# Fitting a helical minibinder to a HicB-like antitoxin

How does a pair of helices grip a surface that is partly oily, partly charged and partly bare backbone? This site offers strands bearing small and aromatic residues, bordered by loops and helices rich in acidic side chains. A binder must cover the nonpolar patch while compensating the polar groups it takes away from water.

The target is a protein from Pseudomonadota containing a HicB-like antitoxin domain, and the binder has 64 residues. Every structure and binding effect described here comes from computation rather than measurement.

Target sequence: MRYPVLIEAGDERTAWGVVVPDLPGCFSAADTLEDALSAAEEAALAWIDAALDDGRSIPTPSAPQKIAAEASKDIRWILAYICIDPALLDDTIERVNISLPRRILARLDAQARAAGESRSSYIAHLAALG

Starting binder: SSEEEIRREESRQFLKNIKRQIRRHNRRLRRAGGSPEEVEELRQKLKRKFRSWLERFGYEVPEQ

Co-folded model of the target and the binder:
Amino acid sequence: MRYPVLIEAGDERTAWGVVVPDLPGCFSAADTLEDALSAAEEAALAWIDAALDDGRSIPTPSAPQKIAAEASKDIRWILAYICIDPALLDDTIERVNISLPRRILARLDAQARAAGESRSSYIAHLAALG
Amino acid sequence: SSEEEIRREESRQFLKNIKRQIRRHNRRLRRAGGSPEEVEELRQKLKRKFRSWLERFGYEVPEQ
């Protein structure tokens, strides 16, 4: 899945910036273009995780013509795309079996209890933090 | 009002994202062998971009 982005070049004083228009408040900044795009993909995933945790729907990517029109309003905007693996958007539940040392499982369950979460919920929480 | 709450939430997400981006880049630069001066220089470049966009997009950030 590809989301259009608007890029603003950096210079001696400011970083490169990337905005994801379809995800309000989602943006990145970095010293290089390559790093800014990588950071935008990570920011988009964090935004999506927060939306799914809140039960909100994930905005579909806007039509290219719409974002190109927005980019034309300012010569400084460069149009590009970021990629999001569709599997990372799938919030359906899959049942899994795992094996853990008893001492590790005991620590996991104590942490889950302290956080007020089930074992499964706590595991999912840890993976989302990355 | 409902509109104020939406704007406040968007501003909060913007601020959280700023902190995430600064922390991310500081960590990456240190792993690449960056000096404390290089880390601070990058931090300032990031903050200038974010400040420019904060004004451009109209987000409100609590003073700290």

Each round tests one mutation against the reference, the best design so far, which is initially the starting binder.

## The charged rim

Problem: Round 1 tests Arg56→Phe in the binder's second helix. Is the variant a gain, a loss or neutral for binding?

Solution: Neutral, by prediction. The arginine forms salt bridges with target Glu8 and Asp74 and rests on Trp77, but lies near the target's positive Arg76. Phenylalanine lies against Arg76 and Trp77, so lost attraction may be offset by relieved repulsion. The reference stays.

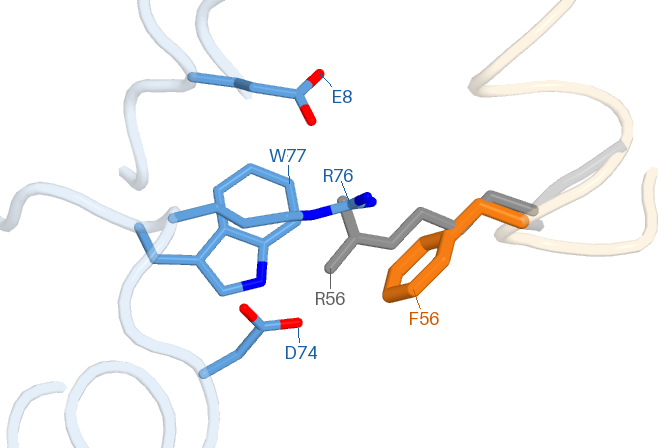
Binder Arg56→Phe, with the old side chain in gray, the new one in orange, and target Glu8, Asp74, Arg76 and Trp77 in blue. Each close-up shows one of several predicted models, with close polar atoms joined by dashes; only those that persist from model to model count as bonds in the text.

Problem: In round 2, does Lys49→Phe, also in helix 2, make this a better binder?

Solution: No, it is predicted to be worse. Both side chains touch target Ala15, Gly17 and Ala29, but phenylalanine loses the salt bridge to Glu8 and the hydrogen bond to the Ala15 backbone. Binder Lys45 also loses its backbone bond to target Ala15, and binder Arg48 its packing against target Arg13. A rigid ring may fit poorly beside this loop. Lys49 remains.

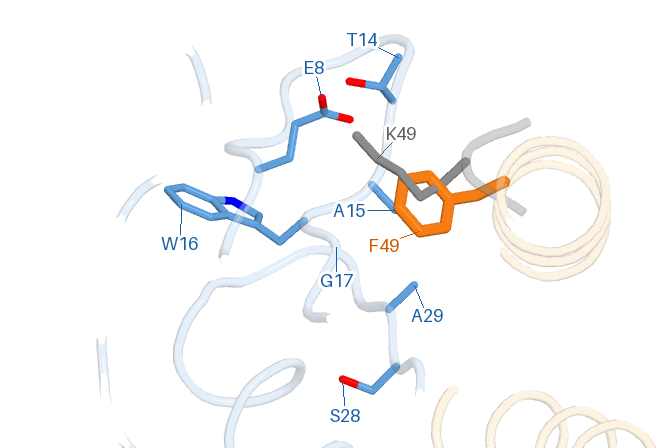
Binder Lys49→Phe beside target Glu8, Ala15, Gly17 and Ala29.

Problem: For round 3, would ordering Glu9→Arg, in helix 1, give us a better binder than we have now?

Solution: Yes, a better one in the model. Glutamate has no stable partner, whereas arginine reaches target Arg56. That pairs like charges, and binder Lys45 loses its backbone bond to target Ala15, so the contacts do not readily explain the gain. Arg9 enters the reference.

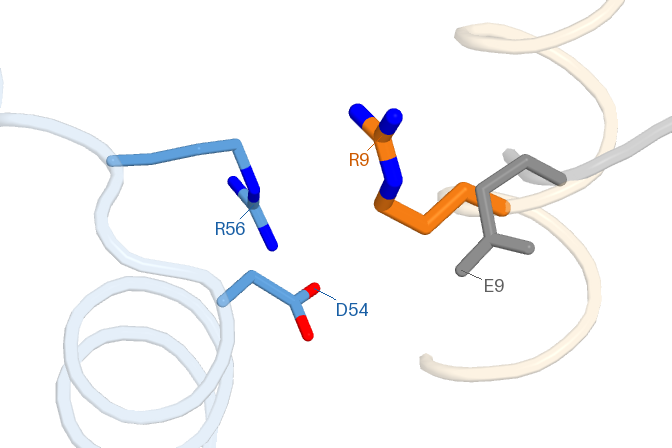
Binder Glu9→Arg near target Asp54 and Arg56.

## The face of the strands

Problem: A quick check on Trp53→Phe, in helix 2, for round 4: gain, loss or wash?

Solution: A predicted gain. Phenylalanine covers the same target residues as tryptophan, namely Gly17, Val18, Val19, Phe27 and Trp77, and trades a hydrogen bond to Glu8 for simple contact. The smaller ring may let the helices settle differently: binder Phe14 now meets target Pro24 and Gly25, while binder Arg9 leaves target Arg56 and binder Glu10 leaves Pro24. Phe53 is carried forward.

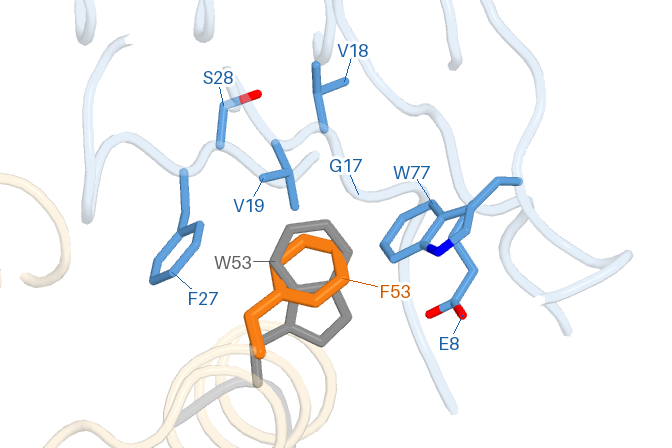
Binder Trp53→Phe against target Glu8, Gly17, Val18, Val19, Phe27 and Trp77.

Problem: The claim in round 5 is that Lys49→Arg binds better than the reference. Agree or disagree?

Solution: Disagree; the two are predicted to be about equal. Arginine preserves the salt bridge to target Glu8 and the bond to the Ala15 backbone, and adds contact with Thr14 and a hydrogen bond to the Ala9 backbone. New polar bonds replace bonds to water, which may be why they bring no net benefit. The reference keeps lysine.

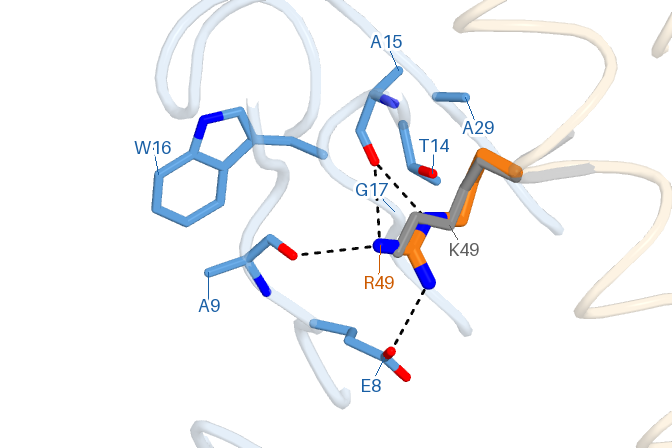
Binder Lys49→Arg with target Glu8, Ala9, Thr14 and Ala15.

Problem: Round 6 shortens a helix 1 side chain with Gln21→Asn. Should we label it gain, loss or neutral?

Solution: A computed loss. Glutamine lies against target Ser28 and hydrogen bonds to the backbone on either side, at Phe27 and Ala29. Asparagine holds Ser28 and Ala29 but loses the Phe27 bond, and binder Phe53 slips off target Val18. The amide probably needs glutamine's extra methylene to span this stretch of strand. Gln21 stays.

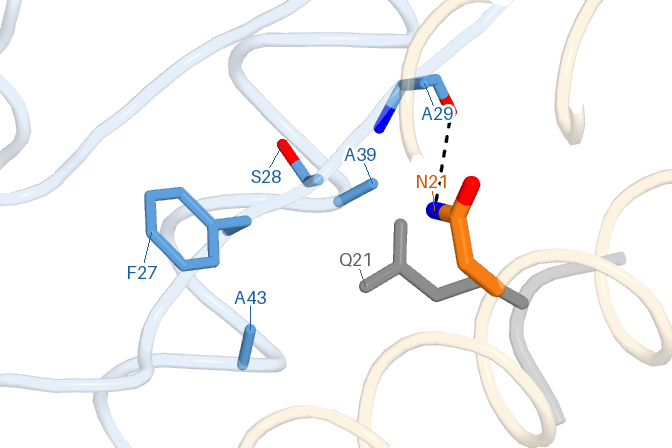
Binder Gln21→Asn alongside target Phe27, Ser28 and Ala29.

Problem: Does Phe53→Arg, in round 7, improve the binder?

Solution: No, predicted binding is far worse. Arginine gains a salt bridge to target Glu8 and still touches Phe27 and Trp77, but abandons Gly17, Val18 and Val19. Binder Arg56 meanwhile loses its own bridge to Glu8. The likely cost is placing a charge on a nonpolar patch, and the mutation is dropped.

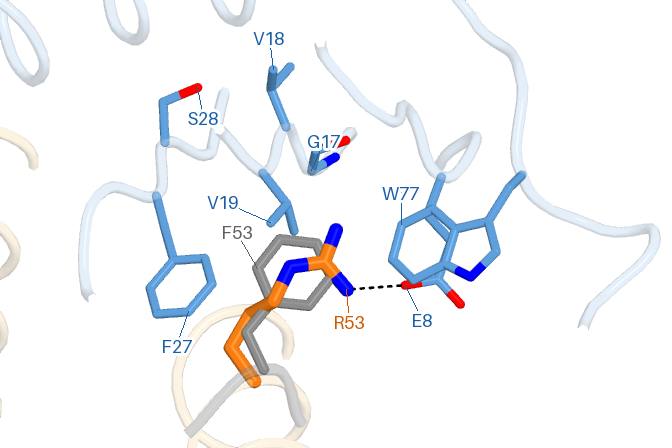
Binder Phe53→Arg with target Glu8, Val19, Phe27 and Trp77.

Problem: Would ordering round 8's Phe53→Pro get us a better binder?

Solution: No, we would expect a much worse one. Of the target patch under the ring, proline reaches only Phe27. It also lacks the backbone NH that a helix needs, so it may distort helix 2. Consistent with that, binder Leu42 parts from target Asp31, and binder Lys45 loses its backbone bond to target Ala15. The reference is unchanged.

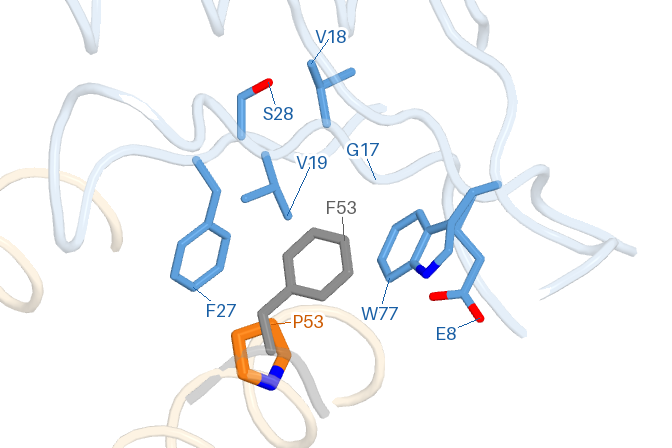
Binder Phe53→Pro with target Gly17, Val18, Val19, Phe27 and Trp77.

## The flanking loops and helices

Problem: Round 9 brings Phe14→Ala, in helix 1. Gain, loss or wash?

Solution: A gain, as modelled. Phenylalanine contacts target Pro24 and Gly25, while alanine touches only Gly25. Binder Arg9 returns to target Arg56, and binder Phe57 leaves target Trp77. Perhaps a methyl group sits more comfortably against this loop than a ring does, though the contacts alone do not settle the reason. Ala14 joins Arg9 and Phe53 in the reference.

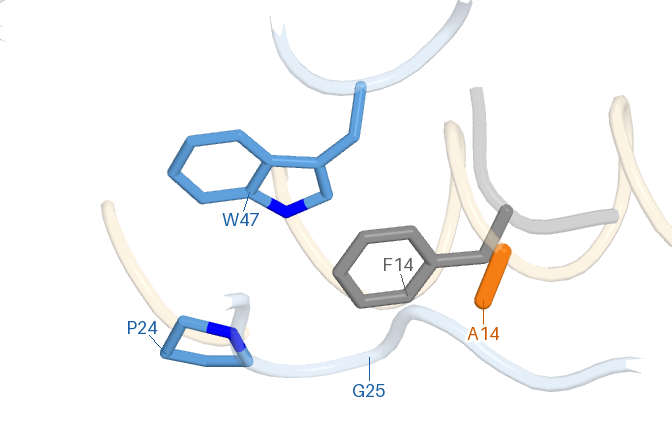
Binder Phe14→Ala near target Pro24, Gly25 and Trp47.

Problem: Suppose we claim that round 10's Arg24→Val, in helix 1, beats the reference. Do you agree?

Solution: Disagree; computed binding is about the same. Arginine forms a salt bridge with target Glu42, and valine finds no lasting partner. That bridge seems to contribute little, as is common for ion pairs open to water. Arg24 is retained.

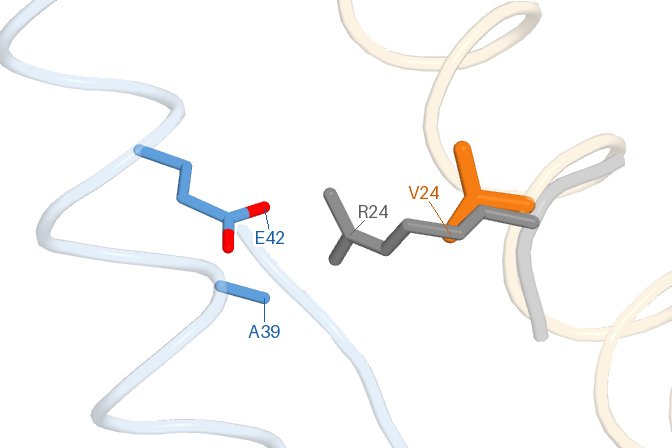
Binder Arg24→Val opposite target Ala39 and Glu42.

Problem: How would you label round 11's Lys45→Gln, in helix 2: gain, loss or neutral?

Solution: The prediction is neutral. Glutamine gives up the salt bridge to target Asp31 and gains a hydrogen bond to the Glu12 backbone. Both residues lie along target Arg13 and Thr14 and bond backbone to backbone with Ala15, so the shared contacts may matter more than the charge. Lys45 stays.

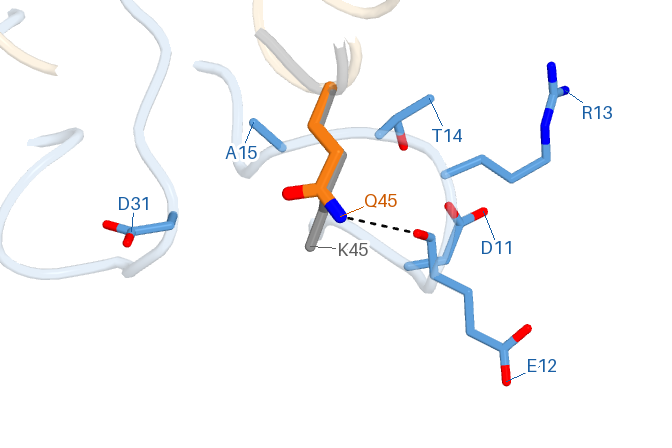
Binder Lys45→Gln beside target Glu12, Arg13, Thr14, Ala15 and Asp31.

Problem: In round 12, does Arg20→Leu in helix 1 make a better binder?

Solution: No, the model finds little difference. Arginine only grazes target Glu42 and Ala46, and leucine makes no persistent contact, suggesting that little is at stake here. Elsewhere, binder Phe57 regains target Trp77 while binder Arg28 loses its bridge to target Asp35. The reference stands.

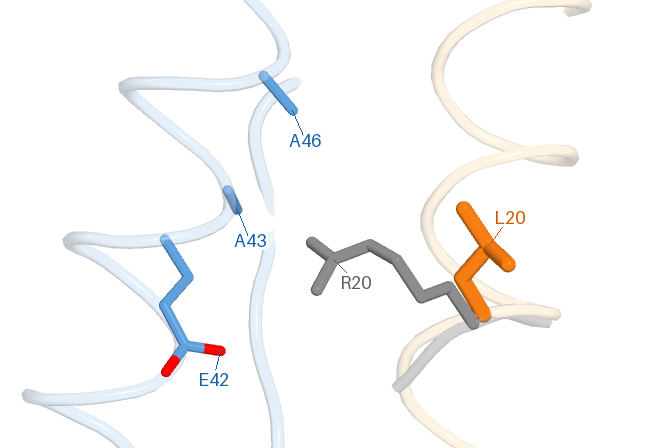
Binder Arg20→Leu near target Glu42, Ala43 and Ala46.

## The strands and their margins

Problem: If we order Lys49→Leu for round 13, do we get a better binder?

Solution: No, an equivalent one is expected. Leucine contacts target Thr14, Ala15, Gly17 and Ala29 without lysine's bridge to Glu8 or bond to Ala15, and binder Lys45 gains a bond to the target's Asp11 backbone. Those lost polar links therefore appear dispensable. This points to shape as phenylalanine's trouble in round 2, although the reference has since changed. Lys49 is kept.

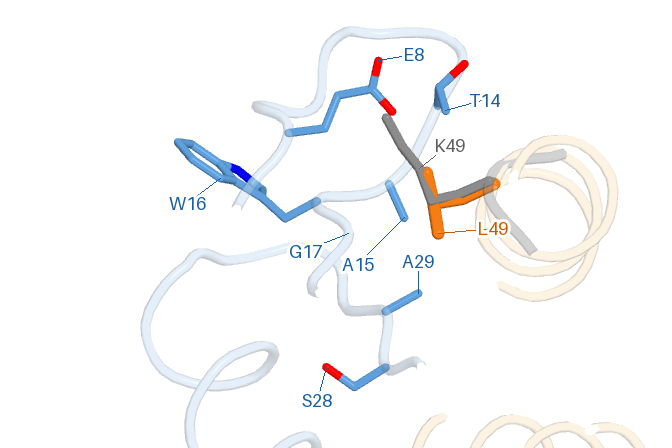
Binder Lys49→Leu with target Glu8, Thr14, Ala15, Gly17 and Ala29.

Problem: A quick check for round 14: is Glu10→Asp, in helix 1, a gain, a loss or a wash?

Solution: A predicted wash. Either acid merely brushes target Pro24, so shortening the side chain while keeping its charge probably changes little that the target senses. Glu10 remains.

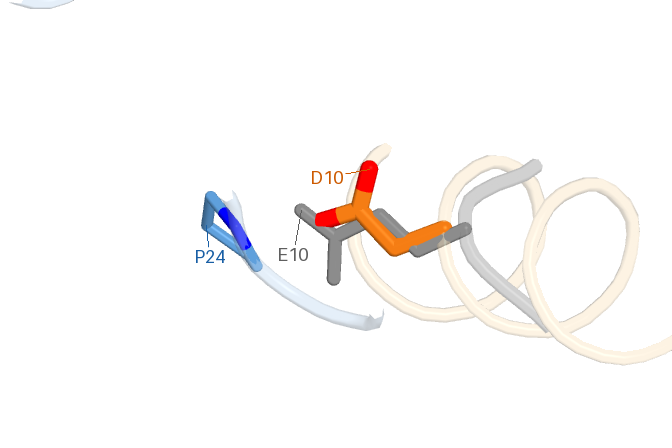
Binder Glu10→Asp near target Pro24.

Problem: Round 15's claim is that Gln13→Leu, in helix 1, outperforms the reference. Agree or disagree?

Solution: Disagree; their modelled binding is about equal. Leucine keeps glutamine's contact with target Ala50 and adds Trp47. Binder Phe57 regains target Trp77, but binder Asn17 loses target Ala43. The added nonpolar contact may be too peripheral to matter, and Gln13 stays.

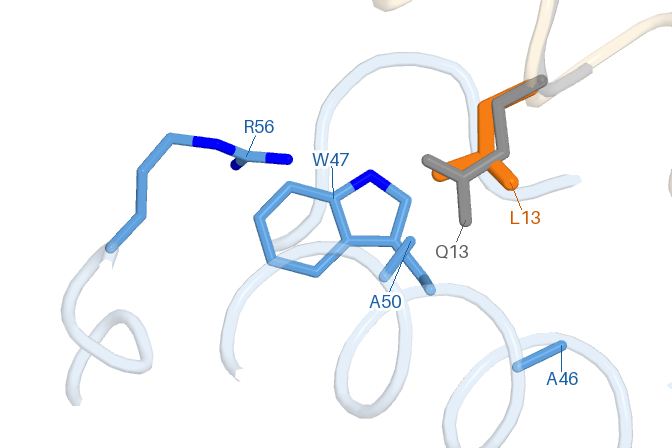
Binder Gln13→Leu beside target Trp47 and Ala50.

Problem: Which label fits Phe53→Leu in round 16: gain, loss or neutral?

Solution: Neutral, according to the prediction. Leucine keeps target Val19 and Phe27 but no longer reaches Glu8, Gly17, Val18 or Trp77. Its neighbors may compensate, as binder Leu54 meets target Phe27 and binder Phe57 meets Trp77. Position 53 thus seems to need a nonpolar residue that suits a helix, though not necessarily an aromatic one. Phe53 remains.

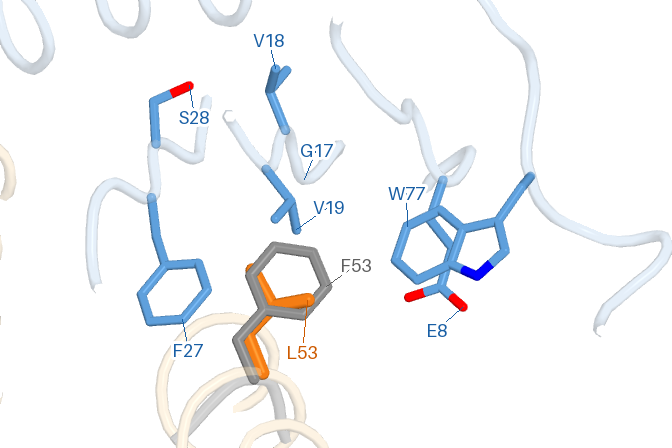
Binder Phe53→Leu with target Gly17, Val18, Val19, Phe27 and Trp77.

## The whole interface

The best design carries Glu9→Arg, Phe14→Ala and Trp53→Phe, and is predicted to bind far better than the start, with a confidently modelled interface.

Final binder: SSEEEIRRRESRQALKNIKRQIRRHNRRLRRAGGSPEEVEELRQKLKRKFRSFLERFGYEVPEQ

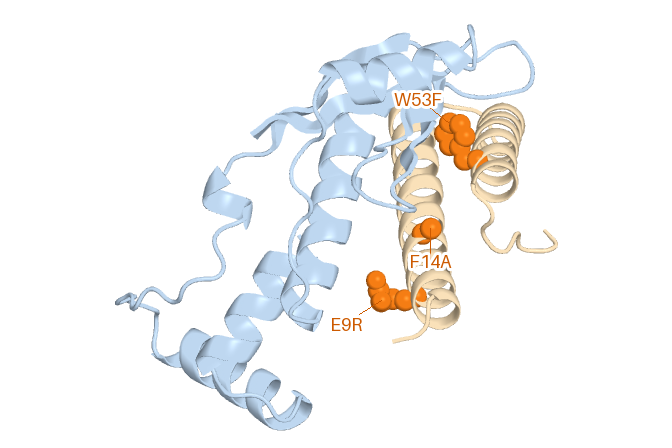
The final complex, with the target in pale blue, the binder in pale orange, and binder Arg9, Ala14 and Phe53 as orange spheres.

What does this target want? The predictions favor nonpolar coverage of its strands around Val19 and Phe27. At binder position 53, phenylalanine does better than tryptophan, and leucine serves about as well as phenylalanine. Binder Leu46, Phe50 and Phe57 complete this surface, though no round tests them. Position 21 favors glutamine, apparently for its reach to the target backbone at Phe27 and Ala29, while position 49 accepts lysine, arginine or leucine.

Around that core, the predictions favor alanine over phenylalanine at binder position 14 and arginine over glutamate at 9, for less certain reasons. The substitutions tried at binder positions 10, 13, 20, 24, 45 and 56 make little difference, even when they remove a salt bridge. The binder changes the predictions advise against are a shorter amide at 21, a phenyl ring at 49 and, above all, arginine or proline at 53.